User: What chemical problem does this site on the hydroxylase pose for a minibinder?

Model: The site is a largely nonpolar stretch of helices with charged and polar groups along it. A binder has to cover the greasy surface closely while finding partners for any polar groups it buries. The structures and outcomes here are all model predictions, untested by experiment.

User: Here are the starting sequences.

Target: MSEDAPTRADGDRDLFDPNYRAAVVDLLGALAYSELRAFAQLAKDSELAPTLGHTSALAILAAHELRNFKLLTDRLRALEVDSEEAMQPFVEAVDAFHARTTSSNWLEGLVKAYVGEGIAQDFYREIANYVDPDTKSLVLAVLEDQGQADFAVAAVRQAIEEDGRVAGRLALWGRRLVGEAITQAQRVGVERDALGSLLVGAPGSGGADLAELGRMFVRLTDAHTKRMERLGLSA

Starting binder: MSERNRNIIKVFFALIQLAFVIIQSKSSDDDDDGDDDDDIEEQIEEAEEMLDELPEEDREAFREYLEAVKEMI

Computed backbone of the complex, before any changes:
Amino acid sequence: MSEDAPTRADGDRDLFDPNYRAAVVDLLGALAYSELRAFAQLAKDSELAPTLGHTSALAILAAHELRNFKLLTDRLRALEVDSEEAMQPFVEAVDAFHARTTSSNWLEGLVKAYVGEGIAQDFYREIANYVDPDTKSLVLAVLEDQGQADFAVAAVRQAIEEDGRVAGRLALWGRRLVGEAITQAQRVGVERDALGSLLVGAPGSGGADLAELGRMFVRLTDAHTKRMERLGLSA
Amino acid sequence: MSERNRNIIKVFFALIQLAFVIIQSKSSDDDDDGDDDDDIEEQIEEAEEMLDELPEEDREAFREYLEAVKEMI
């Protein structure tokens, strides 16, 4: 006996529903392009690393992002969707984020990868709660940390210990990252009807949608506060 | 998606931005200047203007959330 009997197949989580399918394709396309750009940024940041050990670690982290990109484009291909077409609606927003948050040194790159990508990952994780189990499993696997959090935290805390003025500079950098990340996330949520509809909830979910948004708000702000605390950039 | 949902998304992200600005204002020491306080106050006013444009049912829920955000200050 299953709570997931066919009556749910008539709802918003059925790939035969064109609106739901469009939202899944948008989610996969957005995440795929995000992973592609994250790979490129980490590879560039590796050229700025102060030691061969740090260079190697950043290269490995970049390779993880590229592997995630391939997983997502493989899934789009299995859905018979051209991956470049699926990514195209998100190119401008994702590129704008990266262009307005160009790292000046490898520490800024690490904070960008942890804080900026962390905010995006939180939103993707929230949206994953509204999709079918197979899609959710793939998204959560792509969002799984492969050591980049611990690496970023250790590097930033060591730099602060060596020069306390680093904390102030990286906190200001964090403010810029946050502002740009939220601005581009809002743009995507407003411009992509199917994806935006998943975020606010299913049709006919009036007051309950708003209550869930309130709980989501708390989760997003708690996660961000924890990331800043872990880096040593909070009061 | 409906115009209601689009407006809900806009207000939700405005509240997130306000909350994150408040969080970031607390991430530095005593050398923060008053510009952060002015920015927060301006964003509160903008959020309140956005709430006034919502249907009454949606406005009440988001006003409660806005007040919770203000308490983070």

How does the binder sit?

Model: Its first helix lies along the site, its third adds contacts alongside, and an acidic stretch meets target Arg175. Throughout, residues numbered above 100 are the target's and the rest are the binder's. Each mutant is made from the running best and compared with it.

User: Take M1G, R6L, F12E and D58N. Met1 and Arg6 touch Val190 and bond to Asp193, Phe12 rests on Leu213, Met216, Phe217 and Leu220, and Asp58 meets Leu210. Does this mutant hold on more tightly?

Model: Seemingly not; its predicted grip loosens drastically, and no reliable bound arrangement emerges. Putting a charge into Phe12's nonpolar patch is a plausible cause, as is losing Arg6's salt bridge.

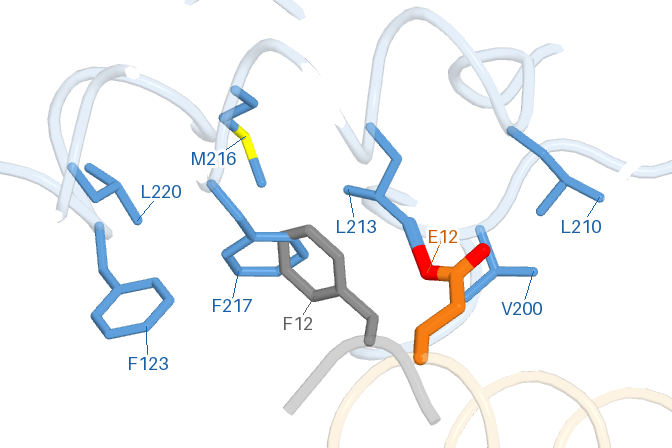
F12E near target Leu213, Met216, Phe217 and Leu220, with the old side chain gray, the new one orange and the target blue. Each close-up shows one of several predicted models, with close polar atoms joined by dashes; the description keeps to bonds found in a majority of the models.

User: Phe13 touches Phe123, Ala185, Gln186 and Leu199, and Gln17 touches Ile182. Phe20 sits among Ile119, Val178, Ile182, Leu220, Thr221 and His224. Are F12Q, F13A, Q17R and F20Y likely to reinforce the interaction?

Model: No, it is likely undermined severely. The mutant cannot be placed with confidence, perhaps because removing the rings at 12 and 13 sacrifices so much nonpolar contact.

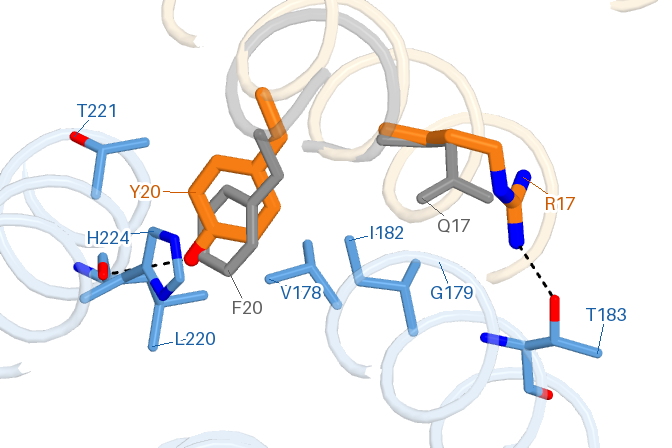
F20Y and Q17R near target Val178, Ile182, Thr183 and His224.

User: Ile16 lies against Ile182, Phe217 and Leu220, and Ile23 against Thr221 and His224. Rank F13G, I16V, Q17A and I23T together against the running best.

Model: The running best is predicted to bind far more strongly, and the mutant's position is uncertain. All four side chains shrink, probably leaving gaps, and glycine may also destabilize the helix.

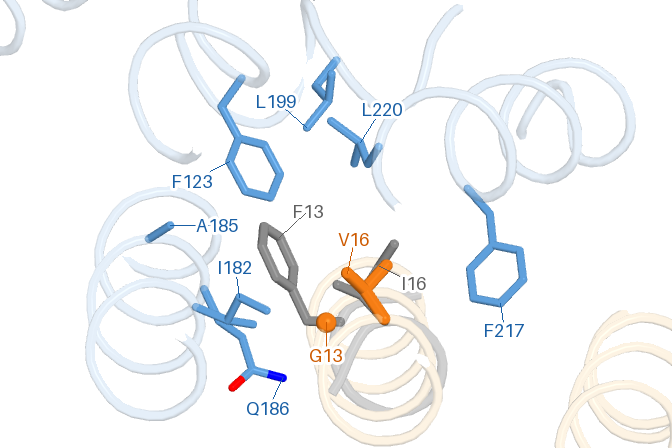
I16V and F13G near target Phe123, Ile182, Leu199 and Phe217.

User: Val21 has no steady contact, and Ser27 only brushes Ala171, Arg175, Met228 and the target's tail. Do V21F and S27A make a weaker binder?

Model: Not weaker; stronger, in fact, by prediction, so both are carried forward. Phe21 packs against Arg175, while Ala27 stays marginal and Ile9 loses Val190. An aromatic ring suits arginine's flat, charged end, which may explain the gain, though alanine could help by favoring the helix.

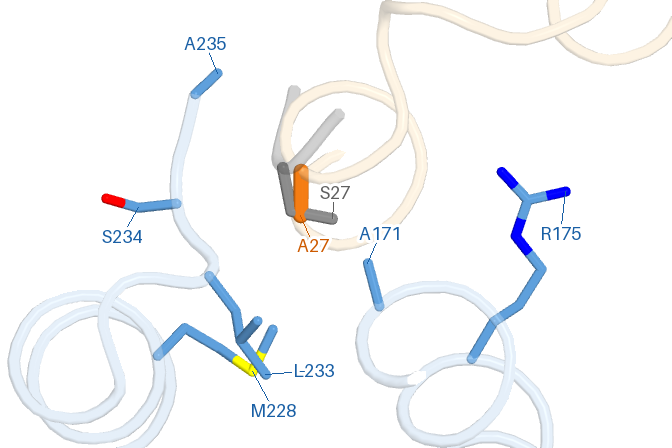
S27A near target Ala171, Arg175, Met228 and Leu233.

User: Ala19 touches Phe217, Ile23 now touches just His224, and Phe13 and Phe20 sit as before. Do F13S, A19I, F20N and I23Q leave binding intact?

Model: No, they are predicted to impair it badly, leaving no dependable model of the complex. Small polar groups probably cannot replace two rings in mostly greasy surroundings.

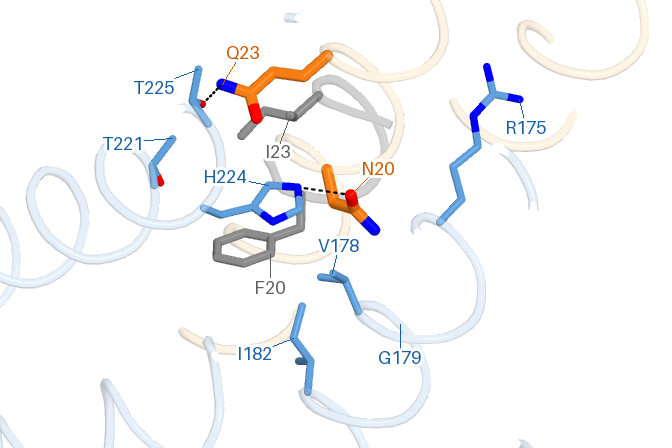
F20N and I23Q near target Val178, Ile182, Thr221 and His224.

User: Asp36 forms a salt bridge with Arg175, and Phe20 occupies its pocket. If we make F20I and D36N, do we lose affinity?

Model: Yes, predicted affinity falls steeply. Ile20 keeps only Val178 and His224, Asn36 loses Arg175, and Phe12 and Ile16 leave Leu220. An underfilled pocket and a missing charge pair could both contribute.

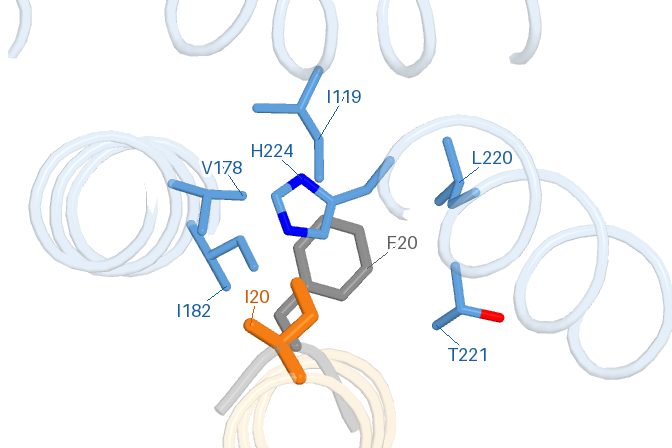
F20I among target Ile119, Val178, Ile182, Leu220 and His224.

User: Gln17 now also hydrogen-bonds to Thr183. Tyr65 bonds to Leu210's backbone and touches Gly214, while Ile23 and Asp36 keep their partners. Does the Q17F, I23L, D36N, Y65E mutant hold on more tightly?

Model: Seemingly not; its modelled grip is much looser. Phe17 retains Ile182, Leu23 shifts to Thr221 and Glu65 touches Gly214 and Phe217. Both hydrogen bonds and the salt bridge vanish, which likely outweighs the new packing.

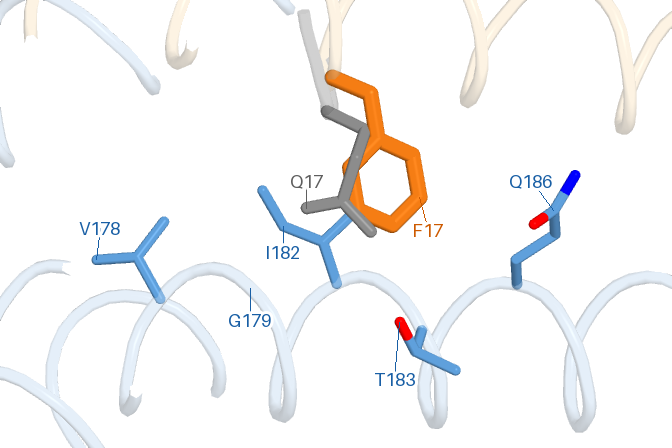
Q17F near target Ile182, Thr183 and Gln186.

User: Ala19 rests on Phe217, and Phe21 on Arg175. Are A19S and F21L likely to reinforce the interaction?

Model: No, it is likely undermined, and heavily. Ser19 still touches Phe217, but Leu21 has no steady partner, and Phe12 loses Leu220. This fits a useful ring at 21, although serine's hydroxyl may also sit poorly against a nonpolar neighbor.

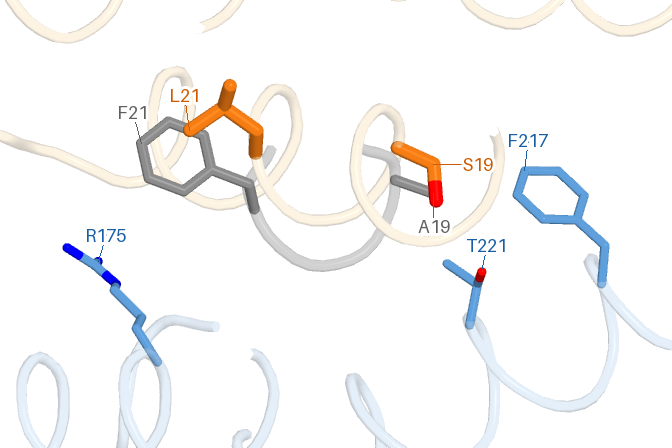
A19S and F21L with target Phe217, Thr221 and Arg175.

User: Met1 touches Val190, Asp193 and Gly196, and Gln17 meets Ile182 and Thr183. How does M1L with Q17H rank against the running best?

Model: The running best appears far stronger in the predictions. Leu1 loses its contacts, and His17 touches both partners without the hydrogen bond. Phe12 and Phe13 also lose Leu220 and Leu199, respectively, suggesting that the helix seats less well.

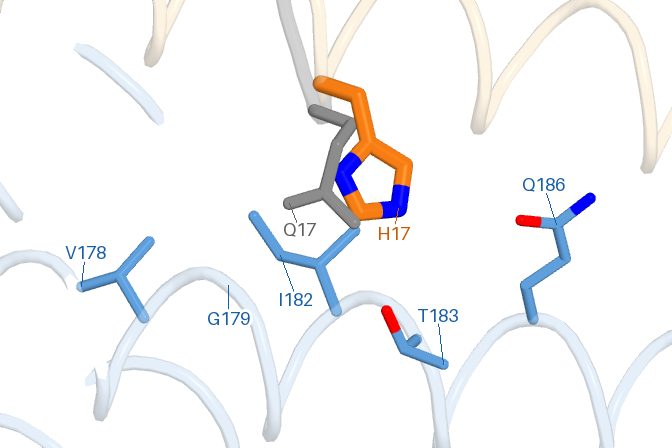
Q17H near target Ile182, Thr183 and Gln186.

User: Lys10 leans on Val190, and Phe20 fills the pocket between Ile119 and His224. Do K10D and F20Y weaken the binder?

Model: Not weaker, just about equivalent in predicted strength, so neither is adopted. Asp10 trades Val190 for a hydrogen bond to Gln186. Tyr20 keeps all of phenylalanine's contacts and bonds to Leu220's backbone, so the pocket seems to accept a ring bearing a hydroxyl.

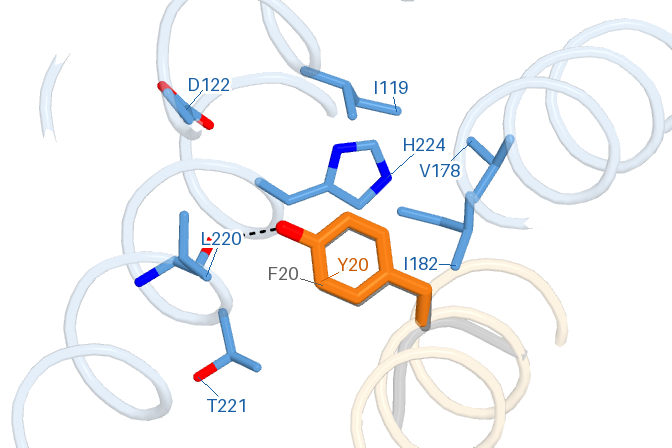
F20Y among target Ile119, Asp122, Val178, Leu220 and His224.

User: Phe12 and Ile16 share Phe217 and Leu220. Gln24 touches Arg175, Val178 and Met228 and hydrogen-bonds to His224, while Ala27 only grazes the target. Do F12L, I16F, Q24E and A27P leave binding intact?

Model: No, computed binding is greatly impaired. Phe16 adds Ile119 and Phe123, but Leu12 loses Met216 and Leu220, Glu24 keeps only Arg175, and Pro27 has no steady contact. The bulky new ring may crowd its neighbors, since Phe20 also leaves Leu220.

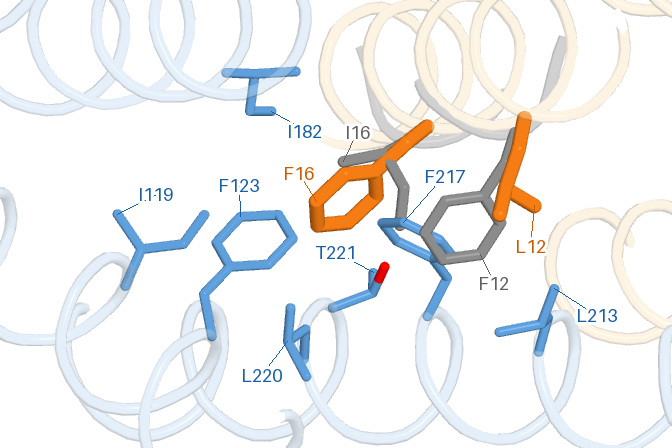
I16F and F12L near target Ile119, Phe123, Leu213 and Phe217.

User: Leu15 grazes Phe217, and Asp58 touches Leu210. If we make L15K and D58P, do we lose affinity?

Model: Yes, expected affinity falls sharply. Lys15 packs on Phe217, but Pro58 leaves Leu210, and Phe12 and Ile16 lose Leu220. Proline may distort the third helix, or lysine may disturb the binder's own packing.

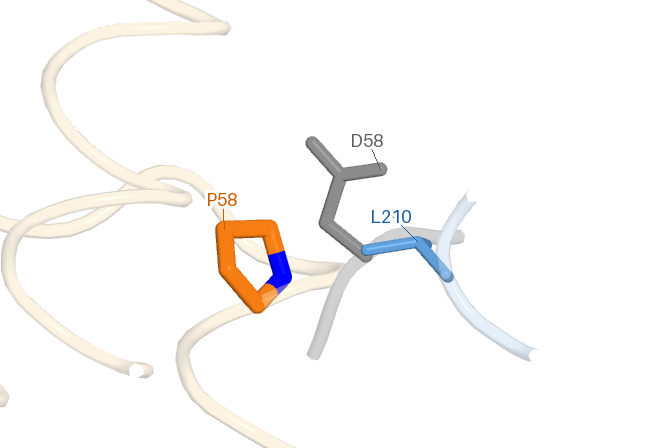
D58P beside target Leu210.

User: Arg4 skims the loop around Gly207, and Lys26 skims Ala235. Lys10 touches Val190, and Val69 touches Phe217. Does the R4Y, K10E, K26R, V69A mutant hold on more tightly?

Model: Seemingly not; its predicted grip is far weaker, with no trustworthy placement. These modest contacts hardly explain that, especially as an acid at 10 is tolerated alongside F20Y.

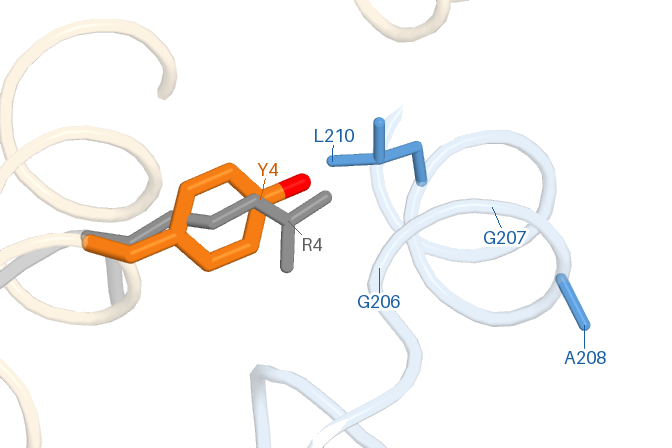
R4Y near target Gly206, Gly207, Ala208 and Leu210.

User: Ile16 touches Ile182, Phe217 and Leu220, and Tyr65 meets Leu210 and Gly214. Ser25 brushes Arg175, and Asp37 has no steady partner. Are I16L, S25V, D37Q and Y65R likely to reinforce the interaction?

Model: Yes, likely reinforced, and all four enter the running best. Leu16 exchanges Ile182 for Phe123, and Arg65 bonds to Gly214's backbone while packing on Phe217. Val25 stays marginal and Gln37 stays free. Phe13 gains Ile182, and Leu15 settles on Phe217. A closer fit with Leu220 still covered may explain the gain, but no mutation can be singled out.

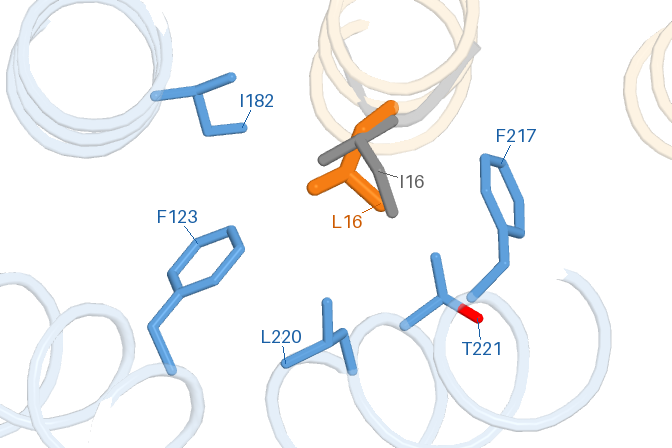
I16L among target Phe123, Ile182, Phe217 and Leu220.

User: Ala19 touches Phe217. Gln24 now bonds to His224 and Ala171's backbone, packing on Gly174, Arg175, Val178 and Met228. Rank A19H with Q24D against the running best.

Model: The running best is predicted to bind more strongly. His19 adds Thr221, and Asp24 forms a salt bridge with Arg175 but loses its other partners. Leu16 leaves Phe123 and Leu220, and Phe20 leaves Ile119. The new charge pair apparently cannot offset the poorer fit.

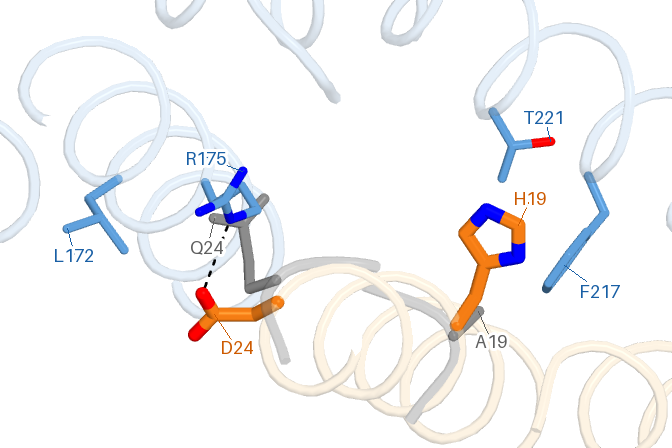
Q24D and A19H near target Arg175, Phe217 and Thr221, with the old binder laid onto the new pose.

User: Asp39 has no steady contact, and Ala19 still rests on Phe217. Do A19H and D39E make a weaker binder?

Model: Yes, a much weaker one by prediction. Glu39 stays free, while His19 again touches Phe217 and Thr221, and Leu16 again loses Leu220. The repetition suggests that histidine props the helix away from the target.

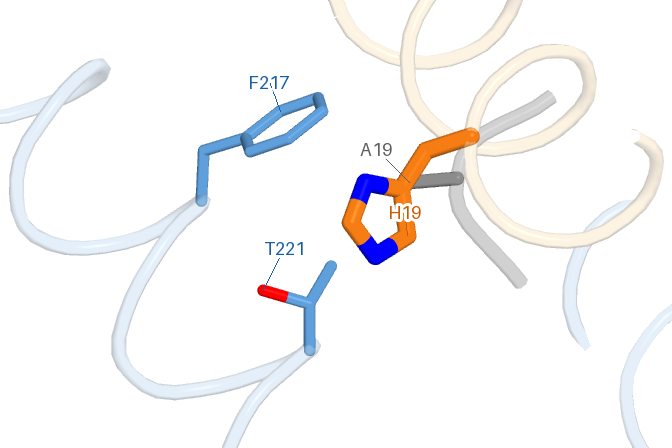
A19H beside target Phe217 and Thr221.

User: Lys10 touches Val190, and Phe62 touches Leu210. Phe12 and Phe20 keep their broad contacts, both including Leu220. Do K10Q, F12W, F20L and F62A leave binding intact?

Model: No, modelled binding suffers greatly. Gln10 keeps Val190, but Trp12 holds only Leu213, adding a bond to its backbone. Leu20 loses Ile119 and Leu220, and Ala62 loses Leu210. Tryptophan is probably too bulky, and the replacements at 20 and 62 too small.

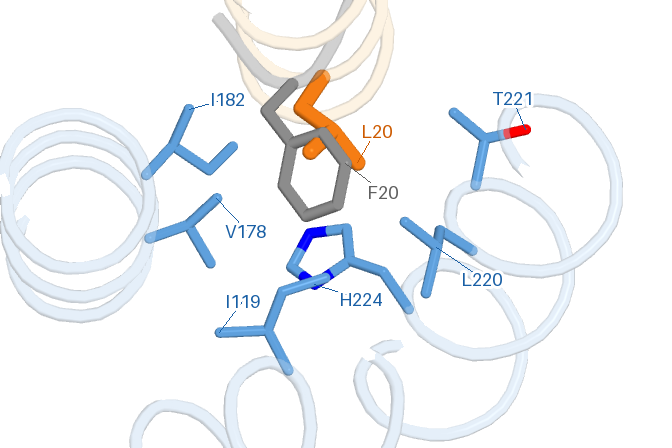
F20L among target Ile119, Val178, Ile182, Leu220 and His224.

User: Which design is best overall?

Model: The one carrying I16L, V21F, S25V, S27A, D37Q and Y65R, which is predicted to bind better than the start, with a confidently modelled interface.

Final binder: MSERNRNIIKVFFALLQLAFFIIQVKASDDDDDGDDQDDIEEQIEEAEEMLDELPEEDREAFRERLEAVKEMI

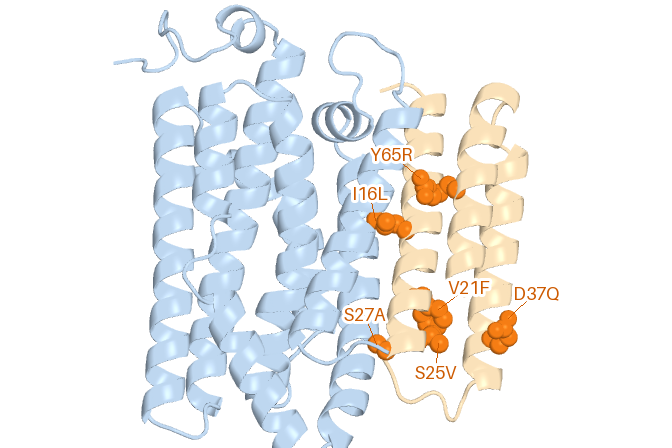
The final complex, with the target pale blue, the binder pale orange and the changed side chains as orange spheres.

User: What does this target want from a binder?

Model: The predictions favor a closely fitted nonpolar face on the first helix: phenylalanine at 12 and 13, leucine at 16, phenylalanine or tyrosine at 20, and a small alanine at 19. Covering target Leu220 seems especially important, since every weaker mutant with a usable model loses a contact there.

Around that face, they favor glutamines at 17 and 24 for hydrogen bonds, a ring at 21 and an acid at 36 for Arg175, and Arg6 opposite Asp193. On the third helix, Phe62 covers Leu210, while Arg65 and Val69 meet Phe217.

They disfavor shrinking the central rings or swapping them for charged or small polar groups, extra bulk at 12, 16 or 19, and prolines in the helices. Because the mutations come in groups, each preference remains an inference.